Interviewer: The target is the phage gp6-like head-tail connector protein from Rhodovulum.

Target sequence: MILEETPPPGVSVEAYKRASHWEGDADDARIGACLAAAQSAVETATRRPLTPRRVCFETAAGQGRRWWVPVAPVRALLGVSWSGGELSAEAARLLFPDSEPQILFAPGAFAGVPEGAALSIVLDVGPDTVPPTLAQAVILIARDWLDAGIAIETVESPRIAFGARALIRQMRYRRPGIWCRR

Starting minibinder: SLARRRLRRLVEDADSLSPAEIGRRLRAIIMQYPEVGDELGPEFLEMMVYAVLGSPKGKEEILEIIRKYLS

Modelled complex:
Amino acid sequence: MILEETPPPGVSVEAYKRASHWEGDADDARIGACLAAAQSAVETATRRPLTPRRVCFETAAGQGRRWWVPVAPVRALLGVSWSGGELSAEAARLLFPDSEPQILFAPGAFAGVPEGAALSIVLDVGPDTVPPTLAQAVILIARDWLDAGIAIETVESPRIAFGARALIRQMRYRRPGIWCRR
Amino acid sequence: SLARRRLRRLVEDADSLSPAEIGRRLRAIIMQYPEVGDELGPEFLEMMVYAVLGSPKGKEEILEIIRKYLS
């Protein structure tokens, strides 16, 4: 998967400081690190990028005509390629980008592509605005880690707060499948 | 499978990778192959934060979970 080196934050340090009534700027780097970690945890657990980014997924050719994207929402299909070249813009279509994003390949889209060849599918993913429920989950997780005074090397296990886990479960994207022949 | 091969390579390279580098690569694998995250379970998701934050203890525990998964 190819990402921008650091995805845009879903919750800024300034937004966190307002939500928690945090004064001063001395801790901004530590707050930012905890927010980035919390965002990563939330994005992984929900399969929902919180902010826009470009990603590349790899999958094997020859498994059908419909491929469900592993994350949601999707903003755009940017391209499909393999070691021998790129598929035409008409070869693949993005469907249901907000709910069950999937790529439908046209008949003959894989002409000349060996069965089992590695396909690279490049997408622009993530919402226009951070879902408030997930922003709250990020804040709750980061708060718990900051309250623990994370000296990371000494903490036995960071806990994901019960409330944050409930918000994650509520928002989790469930991929309908991987490939479908139809 | 491609996911298991990438995880195996990650374990093989681990001594040369910082905890943060482990976390970034692992997140990329899990986001690309979400079924692996489901199989590794919630303990793994919590330990991923250690790696992102650069914890040496988190690195050791994550690698042990991955080794067990691959065995």
């Amino acid at each position: 998967m190819i990402l921008e080196e650091t995805p845009p934050p879903g919750v800024s340090v300034e937004a966190y400081k307002r939500a928690s009534h945090w004064e001063g700027d001395a801790d901004d780097a530590r707050i930012g690190a905890c927010l980035a970690a919390a965002q990563s945890a939330v994005e992984t657990a929900t399969r929902r990028p919180l902010t826009p980014r470009r990603v590349c997924f790899e999958t094997a050719a020859g498994q059908g005509r419909r491929w469900w994207v592993p994350v949601a929402p999707v903003r755009a299909l940017l391209g499909v390629s393999w070691s021998g070249g790129e598929l035409s813009a008409e070869a693949a279509r993005l469907l249901f980008p907000d709910s069950e994003p999937q790529i439908l390949f046209a008949p003959g889209a894989f002409a000349g592509v060996p069965e089992g060849a590695a396909l690279s599918i490049v997408l622009d993913v993530g919402p226009d605005t951070v879902p408030p429920t997930l922003a709250q989950a990020v804040i709750l997780i980061a708060r718990d880690w900051l309250d623990a005074g994370i000296a990371i090397e000494t903490v036995e296990s960071p806990r994901i707060a019960f409330g944050a886990r409930a918000l994650i479960r509520q928002m989790r994207y469930r991929r309908p499948g991987i490939w479908c022949r139809r | 499978s491609l996911a298991r091969r990438r995880l195996r390579r990650l374990v093989e390279d681990a001594d040369s990778l910082s905890p943060a580098e482990i976390g970034r690569r692992l997140r990329a694998i899990i986001m690309q192959y979400p079924e692996v995250g489901d199989e590794l379970g919630p303990e793994f998701l919590e330990m991923m934060v250690y790696a992102v934050l650069g914890s040496p203890k988190g690195k050791e525990e994550i690698l042990e979970i991955i080794r067990k998964y691959l065995s």

Designer: All structures and effects on binding here are computational predictions, not measurements.

Interviewer: What does R27Q do in the binder?

Designer: It is predicted to be neutral, so R27 stays. Glutamine keeps the hydrogen bond to target S40 but gives up the salt bridge with E43. It also removes a positive charge near target R53, so loss and relief may cancel.

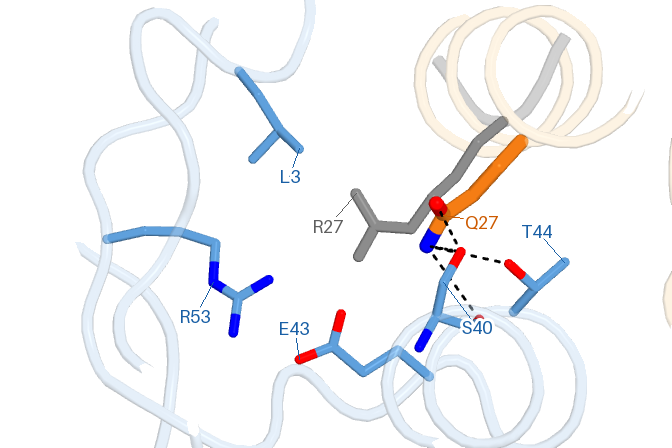
R27Q near target S40, E43 and R53, with the old side chain gray, the new one orange and target residues blue. These views use one predicted model apiece and draw its polar contacts as dashes; a bond that most other predictions lack is treated as absent in the text.

Interviewer: And Q32Y?

Designer: It underperforms in silico. Q32 hydrogen-bonds to the backbone of target M1 and E58, which tyrosine may be unable to reproduce. The variant has no reliable pose to confirm that.

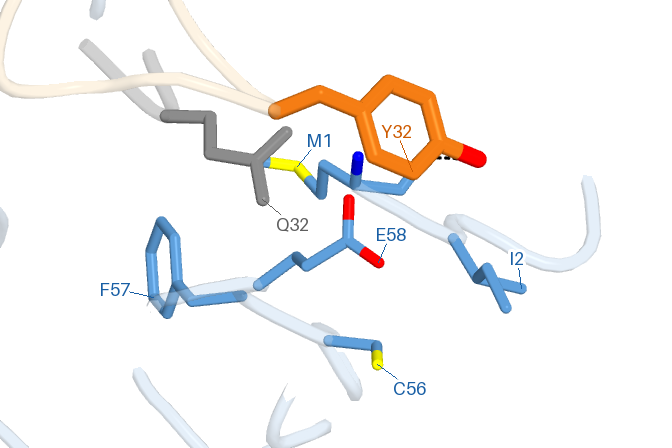
Q32Y beside target M1, F57 and E58.

Interviewer: How does P34D fare?

Designer: It is about level by the score, and proline stays. P34 rests against target R47 and P70, with a backbone hydrogen bond to R47. Aspartate instead forms salt bridges with target R47 and R175, but binder D38 loses its own bridge to R47, perhaps offsetting the gain.

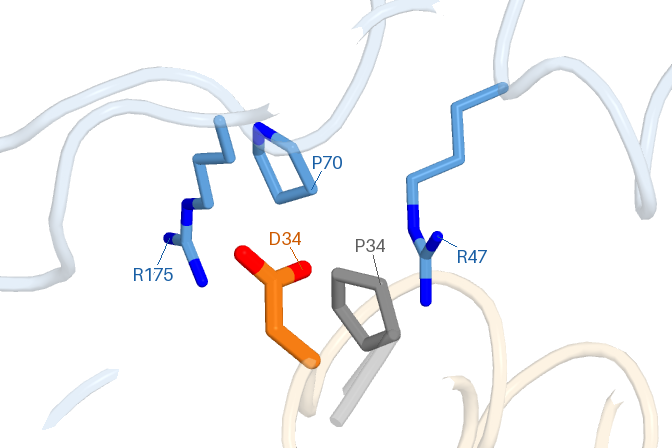
P34D with target R47, P70 and R175.

Interviewer: What about D38Q?

Designer: That substitution is predicted to be deleterious. D38 pairs with target R47 and R172. Glutamine's placement is uncertain, but an uncharged amide cannot make those salt bridges.

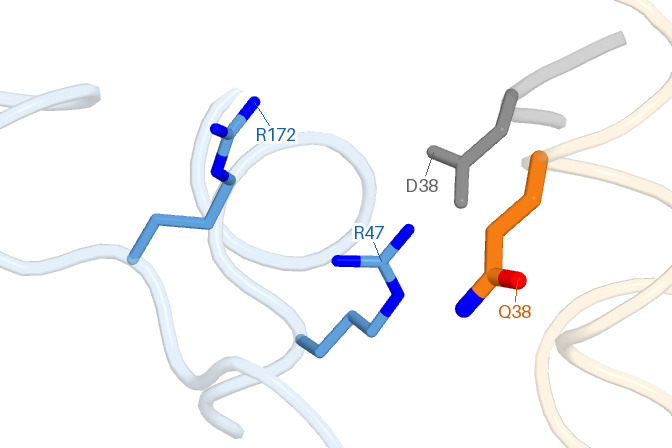
D38Q with target R47 and R172.

Interviewer: And Q32Y+M48S together?

Designer: The pair is inferior by the score, leaving the start as the working design. Q32's hydrogen bonds are again at risk, and serine may be too short to replace M48 against target T44. No dependable pose emerges, and serine's own effect is unclear.

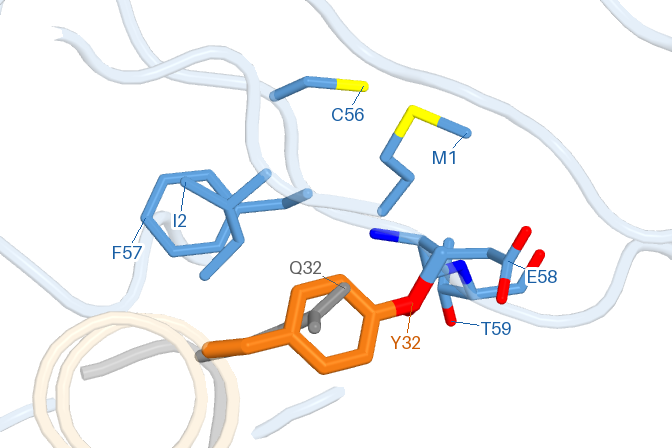
Q32Y from the paired trial, near target M1, F57 and E58.

Interviewer: What happens with Y50G+V52F?

Designer: It outperforms the start by a wide margin in silico and becomes the working design. Y50 lay against target I152, S157 and P158, whereas glycine only grazes W145 and S157. F52 keeps valine's contact with target A37 and adds S40. Elsewhere, binder F44 gains target T44, and binder L45 gains target I160. Removing tyrosine may let the helix settle more closely, but this trial cannot separate the two substitutions.

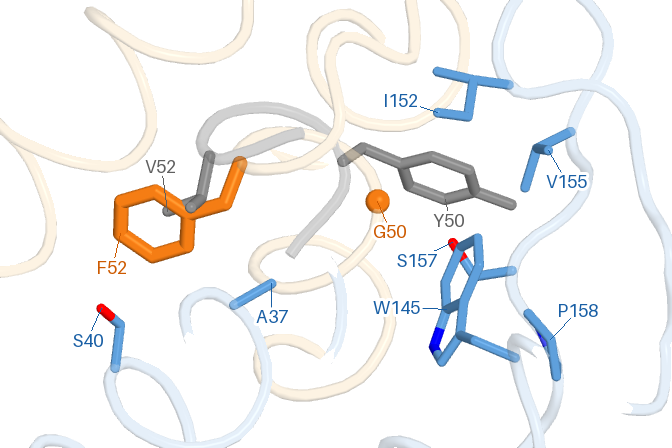
Y50G+V52F among target A37, S40, W145, I152, S157 and P158.

Interviewer: How does Q32K+L53F compare with that?

Designer: It is far inferior by the score, with no trustworthy pose. Lysine may lose Q32's hydrogen bond to the backbone of target E58, while phenylalanine may crowd the patch L53 occupies, formed by target A33, C34, A37 and W145. Either or both could be responsible.

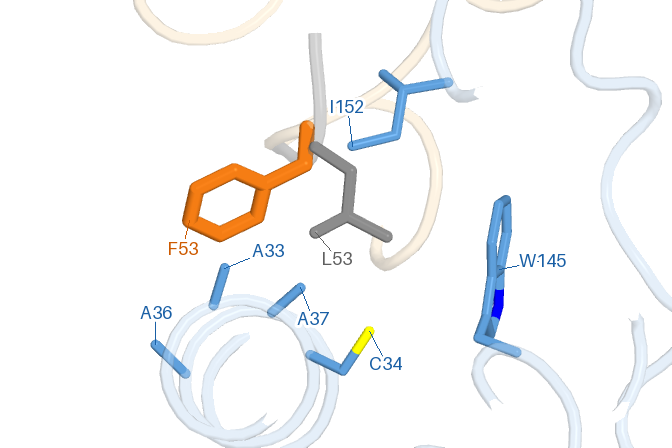
L53F laid onto the earlier design's pose, near target A33, C34, A37 and W145.

Interviewer: What does D38M do?

Designer: It underperforms in silico. The salt bridges to target R47 and R172 disappear, and methionine finds no lasting contact. Together with D38Q, this suggests that negative charge matters here.

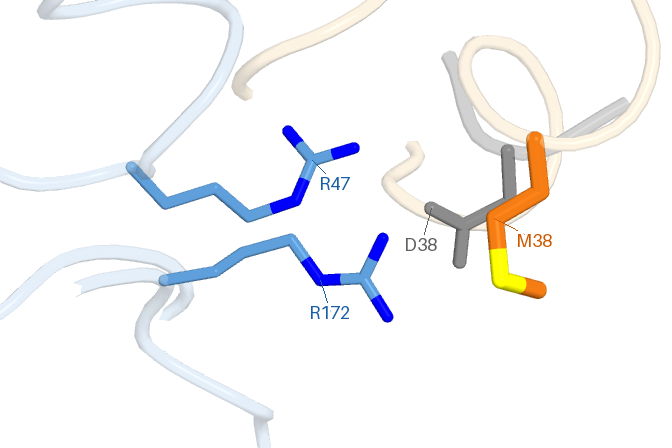
D38M beside target R47 and R172.

Interviewer: And F52G?

Designer: It is predicted to be beneficial and is carried forward. The ring lay against target A37 and S40; glycine just brushes A37, and binder R27 now packs against S40. The ring is apparently dispensable, which hints that Y50G drove the earlier gain.

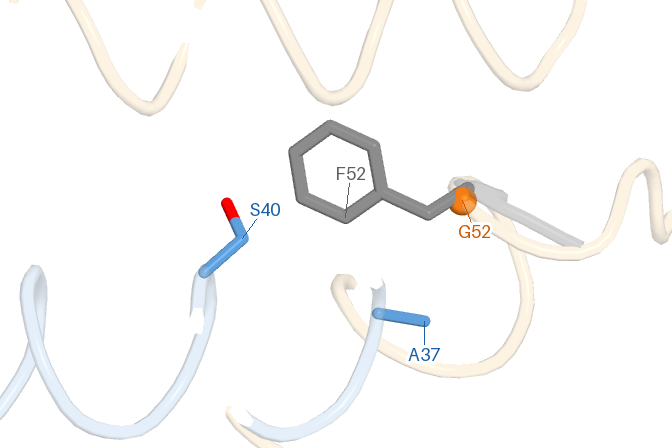
F52G with target A37 and S40.

Interviewer: What about M31Y?

Designer: It underperforms heavily in silico. M31 contacts target E43 and V71, while tyrosine retains only E43. A flexible methionine probably fits this spot more easily than a rigid ring.

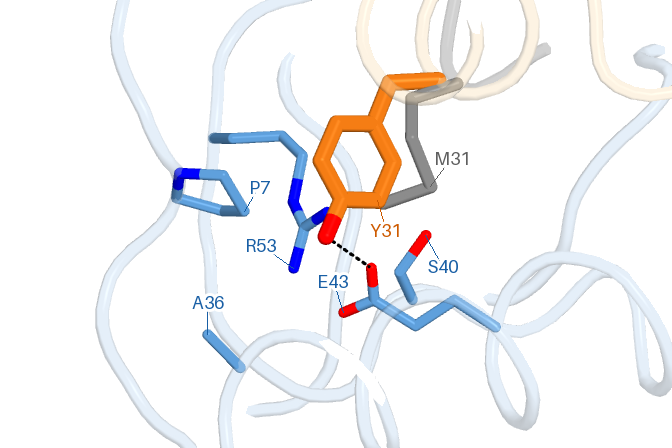
M31Y near target S40, E43 and R53, with the old binder laid onto the new pose.

Interviewer: How does G52Y fare?

Designer: It is predicted to be strongly deleterious. Glycine sits lightly against target A37, and the tyrosine variant cannot be placed with confidence. Since phenylalanine also trails glycine, space beside this target helix seems limited.

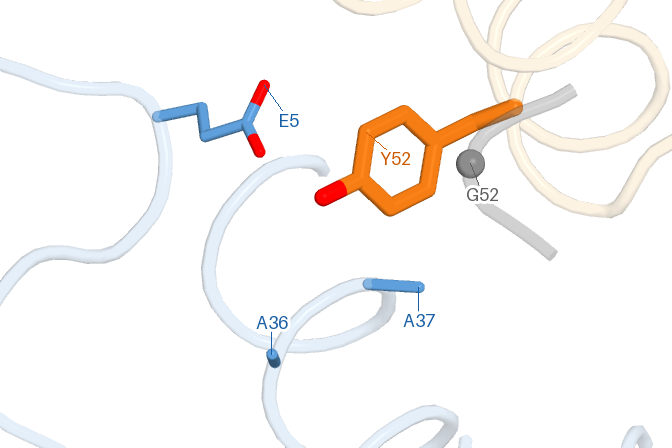
G52Y near target E5, A36 and A37.

Interviewer: And M48D?

Designer: By the score, it is much inferior. M48 lies against target T44. The new arrangement is uncertain, but aspartate would replace a long nonpolar chain with a short charged one that is costly to bury.

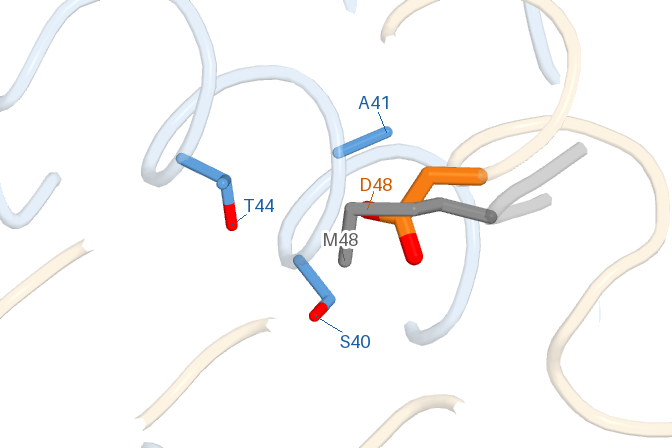
M48D laid onto the earlier design's pose, beside target S40, A41 and T44.

Interviewer: What happens with M47A?

Designer: It is superior by the score and joins the working design. M47 has no consistent target contact, and alanine only skims target S157. The contacts do not really explain the gain.

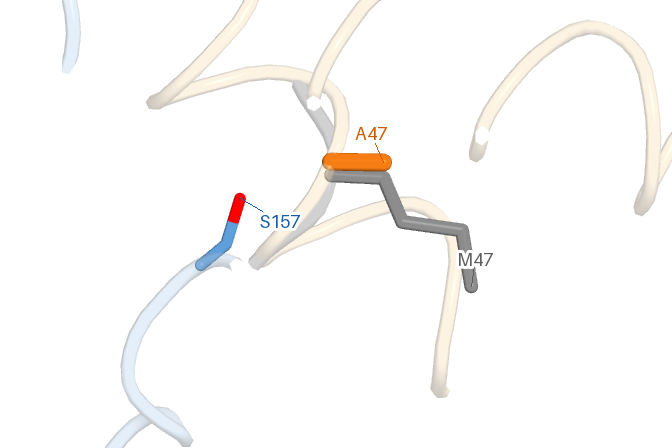
M47A beside target S157.

Interviewer: What does L53K do?

Designer: It underperforms sharply in silico, and its pose is unresolved. Leucine covers target A33, C34, A37 and W145, a largely nonpolar patch that probably offers a charged lysine little compensation for leaving water.

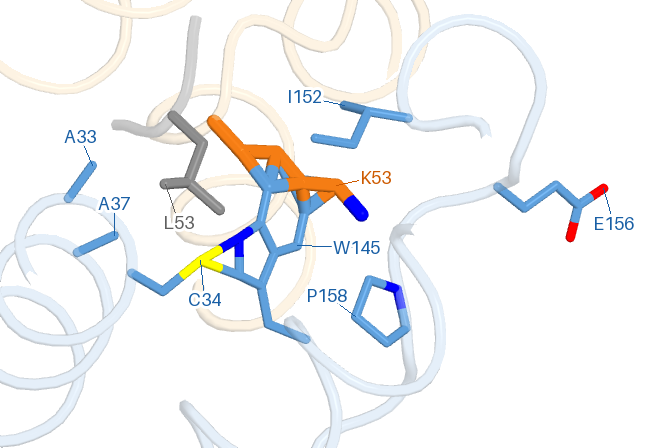
L53K among target A33, C34, A37 and W145.

Interviewer: How about V49Y?

Designer: This one is predicted to be highly deleterious. V49 nestles against target A37, I141 and W145. Tyrosine is probably too large for that space, though no reliable pose shows it.

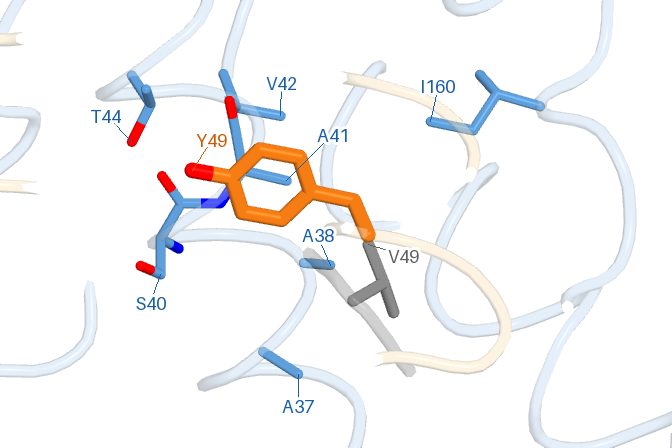
V49Y laid onto the earlier design's pose, near target A37, A41, T44 and I160.

Interviewer: And D38A+E46D?

Designer: The pair is far inferior by the score and has no clear placement. Alanine cannot keep D38's salt bridges to target R47 and R172. E46 bridges to target R165, lies along R159 and I160, and makes backbone-involving hydrogen bonds with S157 and I160. Aspartate keeps the charge but may lack the reach. Neither substitution is tested alone.

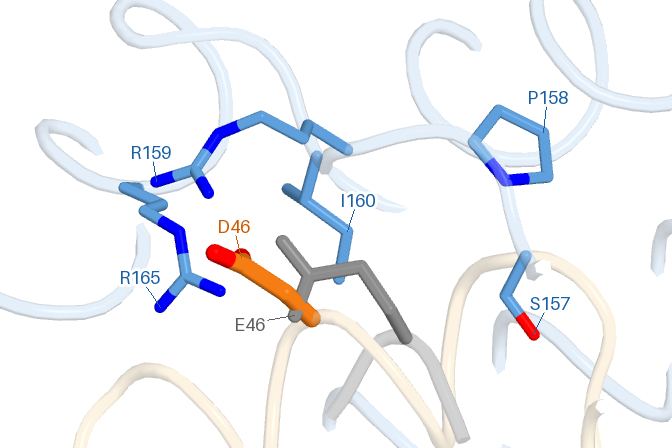
E46D laid onto the earlier design's pose, with target S157, R159, I160 and R165.

Interviewer: How does L53V fare?

Designer: It outperforms the working design in silico and is kept. Valine holds on to target C34 and W145 while releasing A33 and A37, and binder E35 gains a salt bridge with target R175. A smaller hydrophobic side chain may ease the fit.

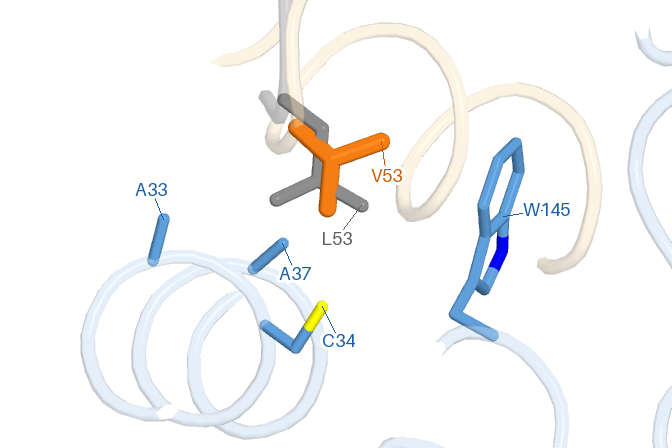
L53V with target A33, C34, A37 and W145.

Interviewer: Which design ranks highest overall?

Designer: The one carrying M47A+Y50G+V52G+L53V, which is far superior to the start by the score and has a confidently predicted interface.

Its sequence: SLARRRLRRLVEDADSLSPAEIGRRLRAIIMQYPEVGDELGPEFLEAMVGAGVGSPKGKEEILEIIRKYLS

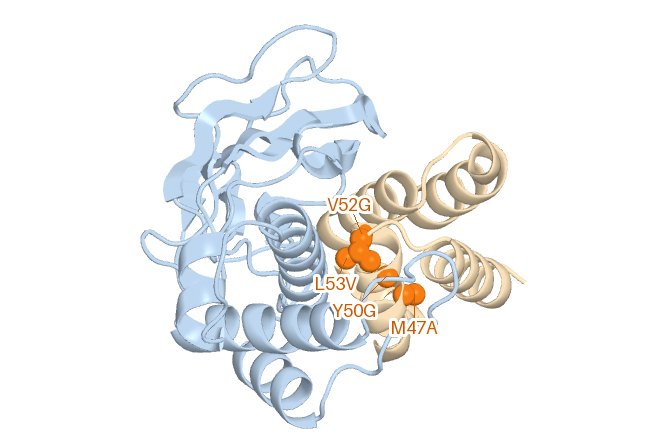
The whole final complex, with the target pale blue, the binder pale orange and side chains that differ from the start as orange spheres.

Interviewer: What does this target want from a binder?

Designer: The predictions favor a helix with a low, nonpolar face. Binder V49 and V53 meet the patch around target W145, while binder I30, F44 and M48 gather at target T44, and binder L45 touches target A45 and I160. Small residues are favored alongside them, with alanine at 47 and glycine at 50 and 52, although the change at 50 is never isolated.

Around that face, they favor acidic side chains opposite arginines: binder D38 with target R47, R172 and R174, and probably binder E46 with target R165. Flexible M31 suits target L3, E43 and V71, and Q32 supplies a hydrogen bond to the backbone of target E58. Binder positions 27 and 34 each tolerate the one alternative tried.

The predictions argue against tyrosine at binder positions 31, 32, 49 and 52, against aspartate at 48 or lysine at 53, and against removing the negative charge at 38.